# Design review: a minibinder against a DUF3127 domain-containing protein

The target is a DUF3127 domain-containing protein from Bacteroidota.

Target sequence: MEIRGKIFQVLPLQSGVSQSSGREWKKQEYVLETNDQYPRKICFQLFGDKVDQYPVNVGDDVVVSVDIDSREYNGRWYTNISAWKIEKVGDMPPMVDSANIPPVDFIPSDPTQSNDDLPF

Starting binder sequence: SLQEYQFKMYELIYLAGGKANPLFIIHRYIMDQLAAGVMTEEEVEELYQEMRRYIRRNFSREEQREMLRVAREVREALLEIVRAQ

Predicted structure:
């Protein structure tokens, strides 16, 4: 399942080291704001090595692959939203801006053209 | 202490890897109950048995050895908190 939007907040990293195994665990929570007419905020988490594997910053446009699971305890439903992959839109193979150059067969507005006839 | 419980619970979650979602949910329920001050020793035992059943059903014999030890440490840390309430 995928959620899409802009990173609104990166919450403080939680971490520790197991006294018995010497293994480090990490957990980080993030808030994503959706890009639709009625923006929603979605809090999700990364755990373990994935925290280091997927560095993101506030303002990044992302597609986040999540597992969503719920269980009931004492008449209340508890939901977990855990990410297993984050893709930055800017980390996709460059199709347009790696050129930083005007030639243009893949740019929607013609860069040699005056912008007088563009709507905005 | 609450910090000891959290460390042990996250160790268990780490050991569960890609099968950690039920343990994350149990952890959130425990934190809610501790914050409300309503967790009992009976509930600690019930949740411990639930974690133990999950571990036995979903992990290899080799994986279970460390996970069951850590689950017992989680139980002990919870009992210390509940008894101090």
């Amino acid at each position: 399942m995928e959620i899409r939007g802009k990173i609104f907040q990166v919450l403080p990293l939680q971490s520790g080291v197991s006294q018995s195994s010497g293994r480090e665990w990490k957990k980080q929570e993030y808030v994503l704001e959706t890009n639709d007419q009625y923006p929603r905020k979605i809090c999700f988490q990364l755990f373990g090595d994935k925290v280091d594997q997927y560095p993101v910053n506030v303002g990044d446009d992302v597609v986040v692959s999540v597992d969503i699971d719920s269980r009931e305890y004492n008449g209340r439903w508890y939901t977990n939203i855990s990410a297993w992959k984050i893709e930055k839109v800017g980390d996709m193979p460059p199709m347009v801006d790696s050129a930083n150059i005007p030639p243009v067969d893949f740019i929607p507005s013609d860069p040699t053209q005056s912008n007088d006839d563009l709507p905005f | 202490s609450l910090q000891e419980y959290q460390f042990k619970m996250y160790e268990l979650i780490y050991l569960a890897g890609g099968k950690a979602n039920p343990l994350f949910i149990i952890h959130r329920y425990i934190m809610d109950q501790l914050a409300a001050g309503v967790m009992t020793e009976e509930e600690v035992e019930e949740l411990y048995q639930e974690m133990r059943r999950y571990i036995r059903r979903n992990f290899s014999r080799e994986e279970q050895r460390e996970m069951l030890r850590v689950a017992r440490e989680v139980r002990e840390a919870l009992l210390e908190i509940v008894r101090a309430q």

All structures and outcomes here are computed predictions of the interface, not measurements.

## Step 1: Tyr14Ala, Ile25Thr, Asp32Lys, Glu43Ile

This variant is predicted to bind less tightly than the incumbent, which is the starting design. Ala14 loses the tyrosine's packing on target Arg23. Thr25 gains a hydrogen bond to target Asp69 but leaves Tyr73 and Asn80. Lys32 gives up the salt bridge to target Arg76 and the hydrogen bond to Tyr78, and Ile43 makes no lasting contact. The charge reversal is a plausible cost, though it is not tested separately.

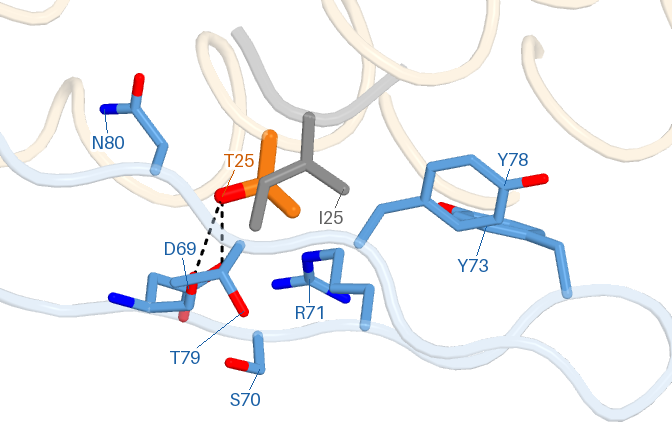
Ile25Thr near target Asp69, Arg71 and Tyr78, with the old side chain gray, the new one orange and target residues blue. In every panel, a dashed line is a polar contact in that particular model; the description keeps to bonds found in a majority of the models.

## Step 2: Tyr14Gly, Ile25Pro, Ile26Val, Tyr29Trp

Predicted binding is far down against the incumbent. Gly14 only grazes target Phe47, Pro25 loses target Asp69, Ser70 and Tyr73, and Val26 picks up Arg71. Trp29 keeps the aromatic packing but drops the hydrogen bond to target Asn74. Glycine and proline both tend to destabilize helices, so helices 1 and 2 may suffer along with their contacts.

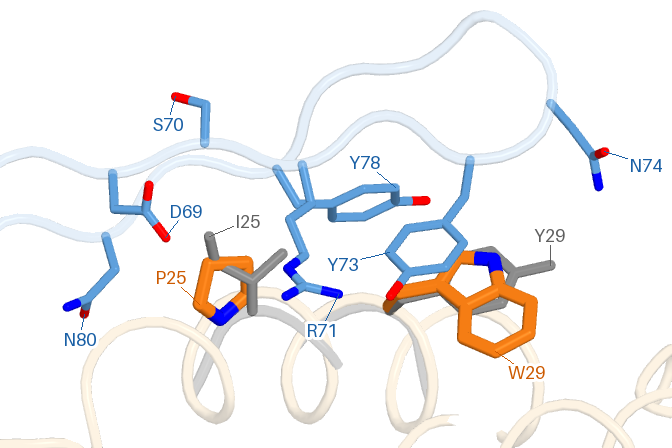
Ile25Pro and Tyr29Trp near target Arg71, Tyr73, Asn74 and Tyr78.

## Step 3: Tyr29Trp, Arg69Val

These changes are expected to make the design bind much worse. Trp29 again rests on target Tyr73 and Tyr78 without bonding to Asn74, while Val69, in helix 4, loses the arginine's hydrogen bond to target Ser20. Both bonds reach target loops, and either loss could matter.

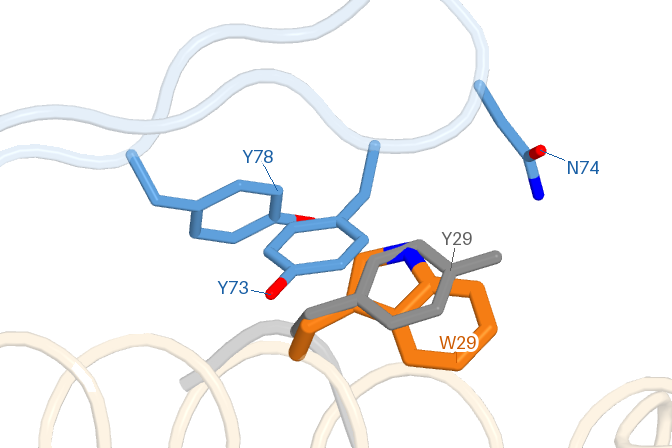
Tyr29Trp beside target Tyr73, Asn74 and Tyr78.

## Step 4: Glu50Ile

With this single change in helix 3, modelled affinity falls sharply. Glu50 forms a salt bridge with target Arg71, and both packs against and hydrogen-bonds to Tyr73. Isoleucine merely brushes Tyr73, and binder Tyr29 also loses its bond to target Asn74. In this background, the carboxylate appears to help organize the whole patch.

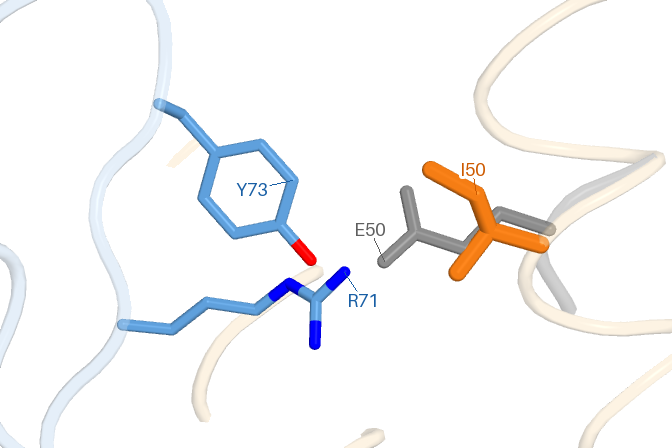
Glu50Ile beside target Arg71 and Tyr73.

## Step 5: Phe24Met

The predicted effect is a decrease in binding. Met24, in helix 2, touches the same target residues as the phenylalanine: Gln45, Phe47 and Asn80. The contacts alone therefore do not explain the result. A rigid, flat ring may fit beside target Phe47 better than a flexible chain does.

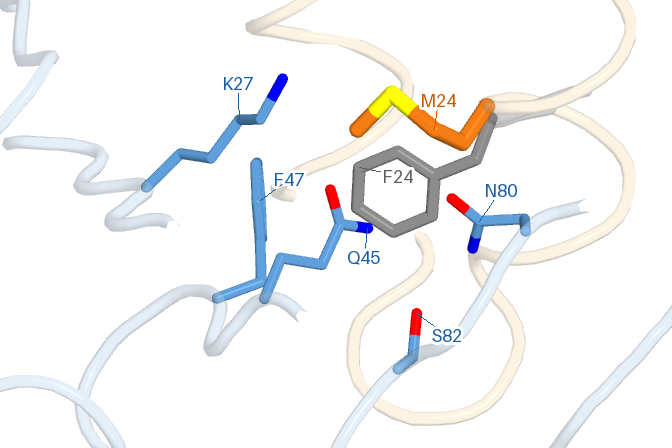
Phe24Met among target Gln45, Phe47 and Asn80.

## Step 6: Phe7Met, Asn21Tyr

This pair is computed to weaken binding. Met7, in helix 1, loses the phenylalanine's contact with target Trp25 and finds no replacement. Tyr21 trades hydrogen bonds to target Asn80 and Ser82 for packing on Asp67, Asp69 and Asn80, and binder Phe24 loses its own contact with Asn80. The cost could lie at either site.

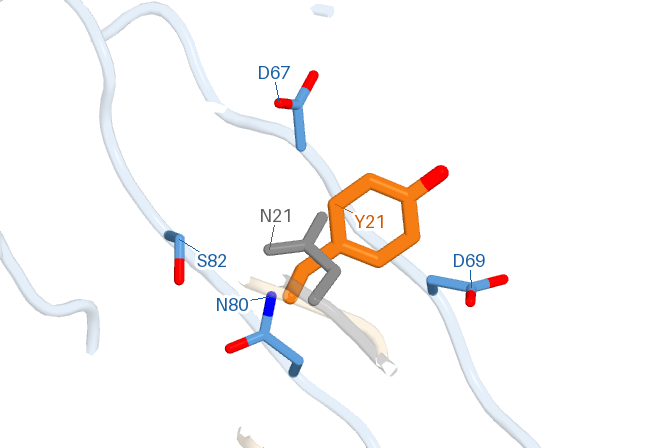
Asn21Tyr near target Asp67, Asp69, Asn80 and Ser82.

## Step 7: Ile13Ala, Ile26Met

This variant is predicted to bind more tightly than the incumbent, and it takes over. Ala13 still packs on target Phe47, so a methyl group seems enough there. Met26 packs on target Tyr73, which the isoleucine hardly reaches. Elsewhere, binder Tyr10 gains a hydrogen bond to target Gln14, binder Ile25 meets target Tyr78, and binder Arg28 forms a salt bridge with target Glu29. Neither change can be credited alone.

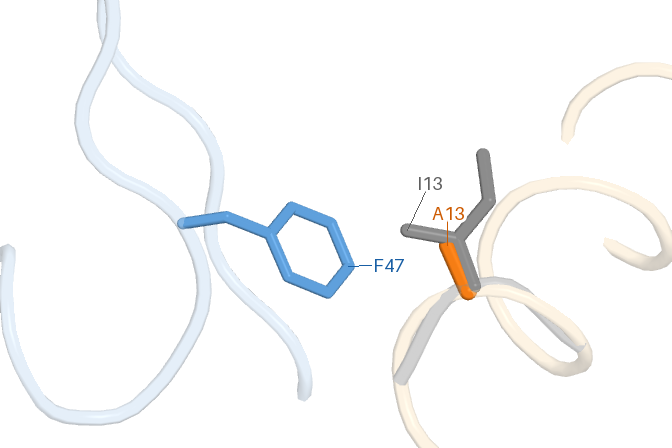
Ile13Ala beside target Phe47.

## Step 8: Phe24Lys, Glu66Lys

Binding is predicted to drop steeply. Lys24 keeps target Phe47 and Asn80 and adds a hydrogen bond to Ser82, but leaves Gln45. Lys66 loses the glutamate's bond to target Ser20, and binder Tyr14 comes away from target Trp25 and Phe47. A positive charge probably suits neither site, since one borders an aromatic ring and the other lies near target Arg23.

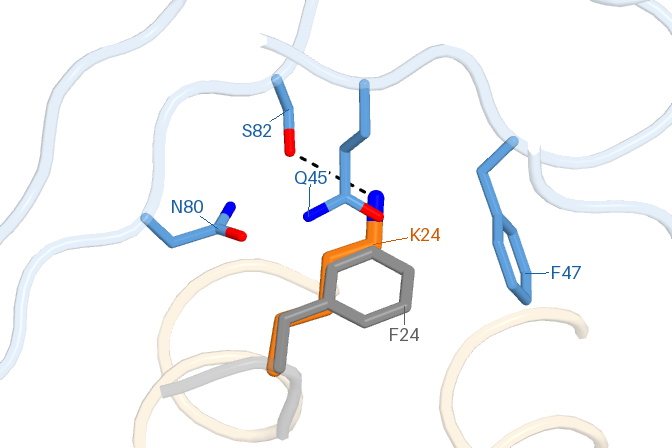
Phe24Lys among target Gln45, Phe47, Asn80 and Ser82.

## Step 9: Phe24Asp, Ile25Thr

These changes make for a much poorer predicted binder. Asp24 hydrogen-bonds to target Gln45 and Asn80 but abandons Phe47. Thr25 sits on target Tyr78, Thr79 and Asn80, losing Asp69, Ser70 and Arg71. The new polar bonds apparently cannot pay for the loss of two adjacent hydrophobic side chains.

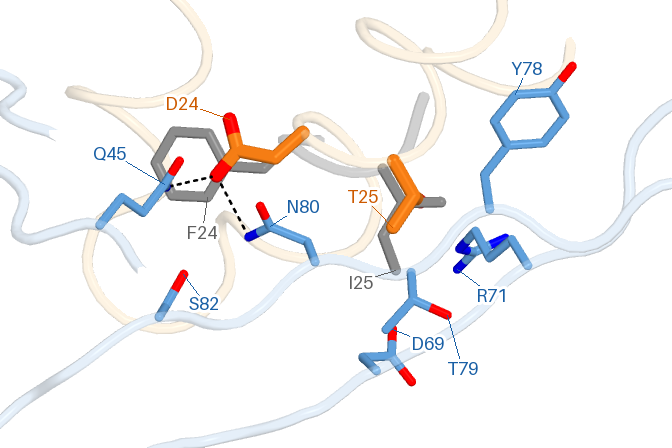
Phe24Asp and Ile25Thr near target Gln45, Asp69, Arg71, Tyr78 and Asn80.

## Step 10: Ile25Gly

Removing this side chain lowers computed affinity substantially. Ile25 spans target Asp69, Ser70, Arg71, Tyr78 and Asn80, whereas glycine only skims Tyr73 and Tyr78. Binder Phe24 also loses target Gln45. Position 25 seems to need bulk to fill this surface, and glycine may loosen helix 2 as well.

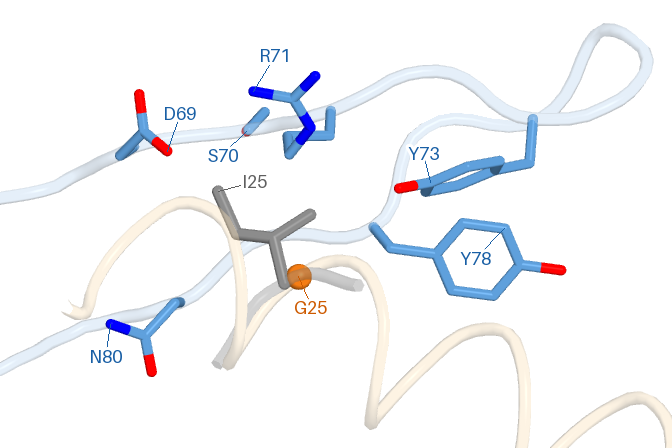
Ile25Gly facing target Asp69, Ser70, Arg71, Tyr78 and Asn80.

## Step 11: Ala13Gly, Phe24Leu, Met26Ser, Arg69Ser

The prediction is a large decrease in binding. Gly13 and Leu24 retain only faint contact with target Phe47, Ser26 scarcely reaches target Tyr73, and Ser69 loses an already marginal contact with target Ser20. All four side chains shrink, so the loss may be cumulative. Leucine's loose fit agrees with step 5 in suggesting that hydrophobicity alone is insufficient at position 24.

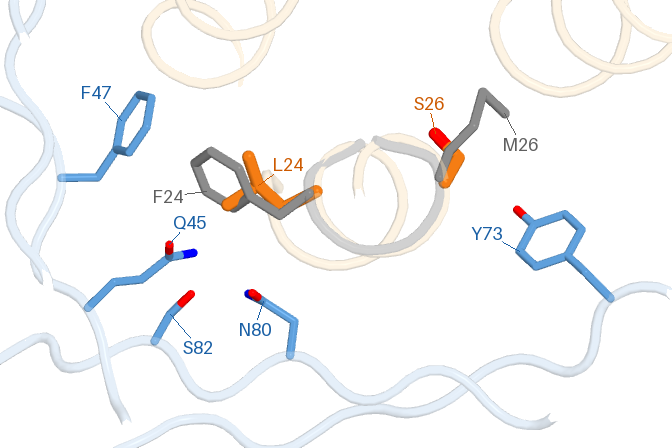
Phe24Leu and Met26Ser near target Gln45, Phe47, Tyr73 and Asn80.

## Step 12: Phe7Asn

This change is predicted to strengthen binding, and the variant becomes the incumbent. Phe7 lies against target Gly16 and Trp25. Asn7 instead packs on target Val17 and hydrogen-bonds to its backbone and to Trp25. Binder Gln6 now packs on Trp25 and binder Lys8 bonds to target Ser18 and Ser20, although binder Tyr10, Tyr14 and Arg28 each lose an interaction. A short amide, able to donate and accept hydrogen bonds, seems to suit this strand better than phenylalanine or methionine.

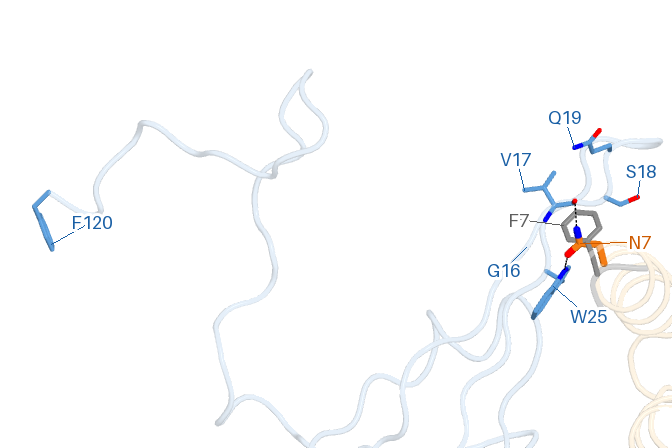
Phe7Asn beside target Gly16, Val17, Ser18 and Trp25.

## Step 13: Glu4Tyr, Lys8Ala, Glu11Asp, Arg28Gln

Together, these changes are expected to tighten binding, and all four carry forward into the new incumbent. Position 4 has no stable target contact before or after, and Ala8 gives up the lysine's two hydrogen bonds. Asp11 preserves the glutamate's bonds to target Ser18 and Ser21 and its salt bridge with Arg23. Gln28 stays on target Tyr78 and adds a bond to the Thr79 backbone.

Binder Asp32, Glu66 and Arg69 also gain contacts, with target Tyr78, Arg23 and Ser20 respectively. Removing two positive charges near an arginine-rich surface may help, but no change is isolated.

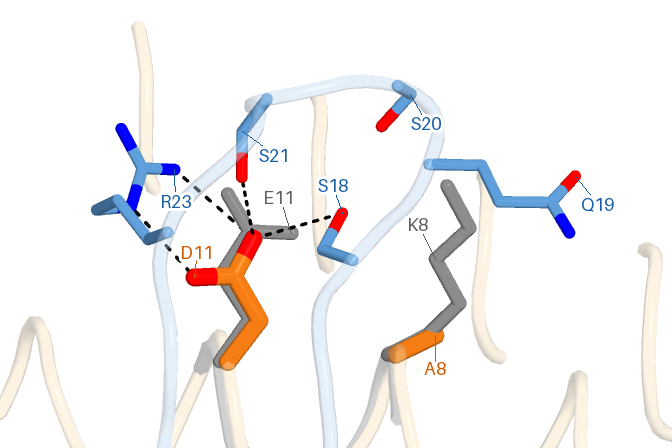
Glu11Asp and Lys8Ala near target Ser18, Ser20, Ser21 and Arg23.

## Step 14: Tyr10Glu

Modelled binding is essentially flat, so the incumbent stays. Glu10 still packs on target Trp25 and Phe47, and replaces the tyrosine's packing and hydrogen bond at Lys27 with a salt bridge. The charge pair may offset the missing ring.

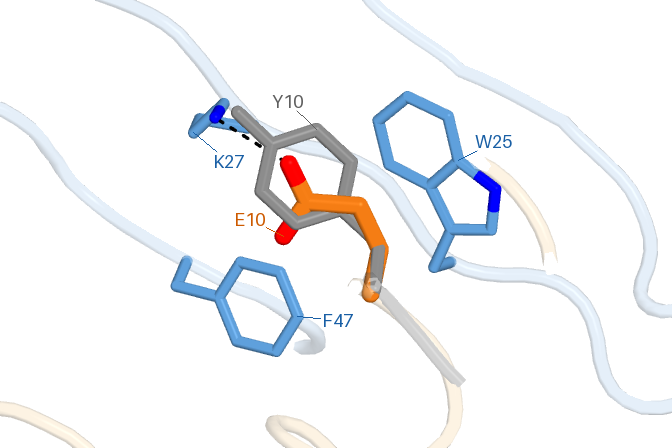
Tyr10Glu among target Trp25, Lys27 and Phe47.

## Step 15: Ile25Leu, Glu50Val

The pair is expected to bind about as well as the incumbent, which is retained. Leu25 keeps all the isoleucine's contacts and adds target Tyr78 and Thr79. Val50 loses the salt bridge to target Arg71 and both interactions with Tyr73, much as in step 4, yet without a net penalty. Leucine's wider reach may compensate, or the changes adopted since then may make Glu50 less important.

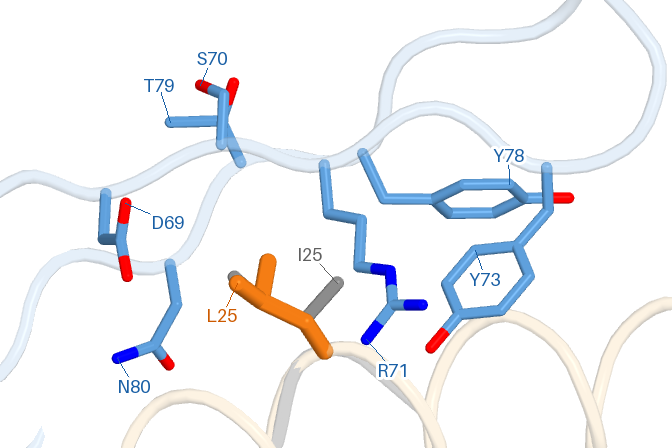
Ile25Leu against target Asp69, Ser70, Arg71, Tyr78, Thr79 and Asn80.

## Step 16: Asp11Tyr, Tyr14Gln, Leu15Asp, Tyr29Ile

Predicted affinity falls a long way. Tyr11 packs on target Ser18, Ser21 and Arg23 but loses the aspartate's hydrogen bonds and salt bridge. Gln14 and Asp15 both cease to pack on Arg23. Ile29 keeps target Tyr73 and Tyr78 and adds Arg71, but loses Asn74. Stripping so much from around target Arg23 is a likely cause, though position 29 may contribute.

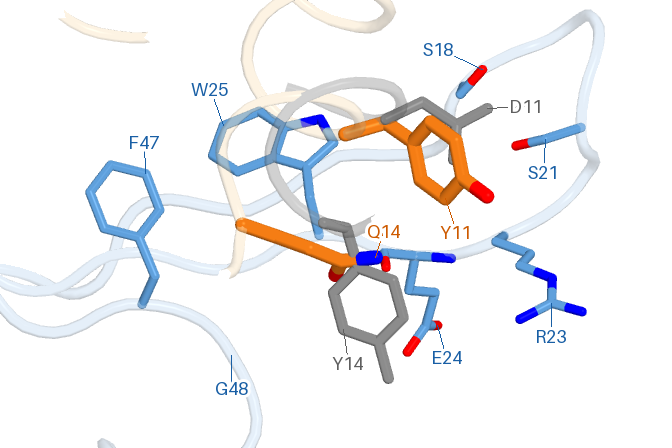
Asp11Tyr and Tyr14Gln near target Ser18, Ser21, Arg23, Trp25 and Phe47.

## Step 17: Asn21His

The prediction shows no real change in binding, and the incumbent stands. His21 gives up the hydrogen bonds to target Asn80 and Ser82, but bonds to the Asp67 backbone and packs on Asp67, Asp69 and Ser82. This site seems to accept more than one polar arrangement.

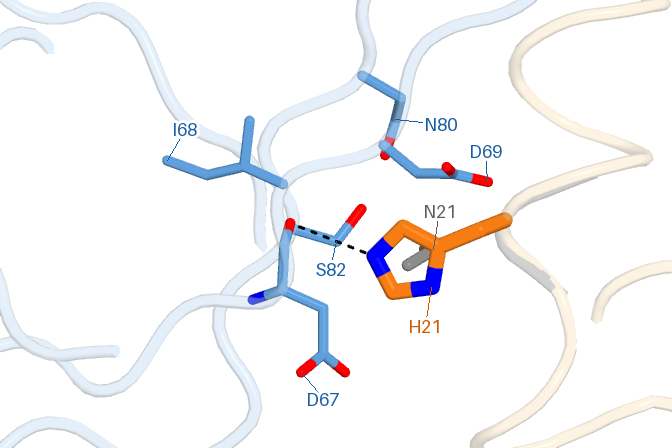
Asn21His near target Asp67, Asp69, Asn80 and Ser82.

## Step 18: Tyr10Val, Asp11Ala, Ile25Val, Glu73Asp

This combination is computed to weaken binding greatly. Val10 loses target Lys27, and Ala11 loses the polar network with target Ser18, Ser21 and Arg23. Val25 exchanges target Ser70 for Tyr78. Binder Asp73 no longer makes the glutamate's bond to target Ser20, and binder Arg69 loses its bond there too. As in step 16, the loss accompanies removal of the acid at position 11, but other changes could share the blame.

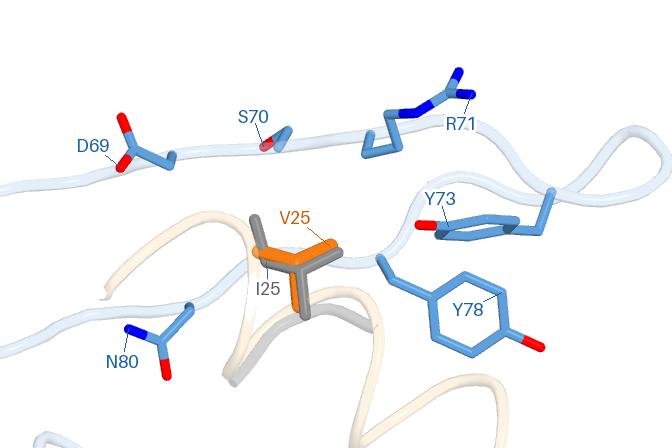
Ile25Val facing target Asp69, Ser70, Arg71, Tyr78 and Asn80.

## The final design

The best design comes from step 13 and carries Glu4Tyr, Phe7Asn, Lys8Ala, Glu11Asp, Ile13Ala, Ile26Met and Arg28Gln. It is predicted to bind far better than the start, with a confidently modelled interface.

Final binder sequence: SLQYYQNAMYDLAYLAGGKANPLFIMHQYIMDQLAAGVMTEEEVEELYQEMRRYIRRNFSREEQREMLRVAREVREALLEIVRAQ

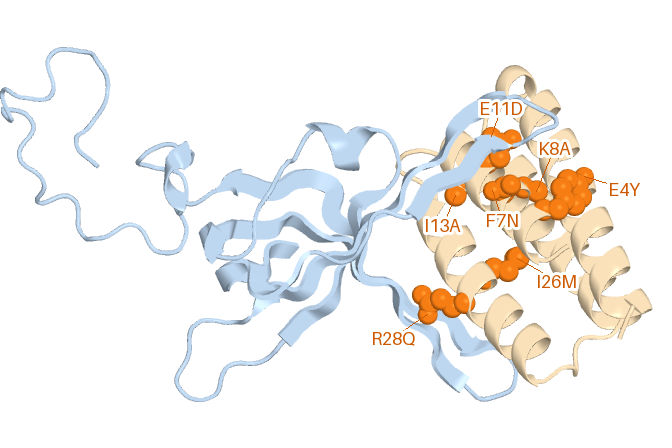
The final complex, with the target pale blue, the binder pale orange and side chains that differ from the start as orange spheres.

## What this target wants

In helix 2, the predictions favor phenylalanine at position 24, against target Phe47 and Asn80, and isoleucine or possibly leucine at 25, across target Asp69 to Arg71. Around them, the best design uses Gln28, Tyr29 and Asp32 to engage target Tyr78 and hydrogen-bond or pair with Thr79, Asn74 and Arg76 respectively. Position 21 takes asparagine or histidine. Glu50 in helix 3, paired with target Arg71, is the safer choice, although valine is tolerated alongside Leu25.

In helix 1, they favor asparagine at position 7 for target Val17 and Trp25, and tyrosine or glutamate at 10 for target Lys27. Alanine appears sufficient at 13. An acid at 11, with Tyr14, Leu15 and helix 4's Glu66, surrounds target Arg23, while binder Arg69 and Glu73 bond to target Ser20.

The predictions argue most directly against replacing Phe24 or removing the side chain at 25. Evidence from combined changes also disfavors glycine or proline in the interface helices, lysine at 32 or 66, tryptophan at 29 and loss of the acid at 11.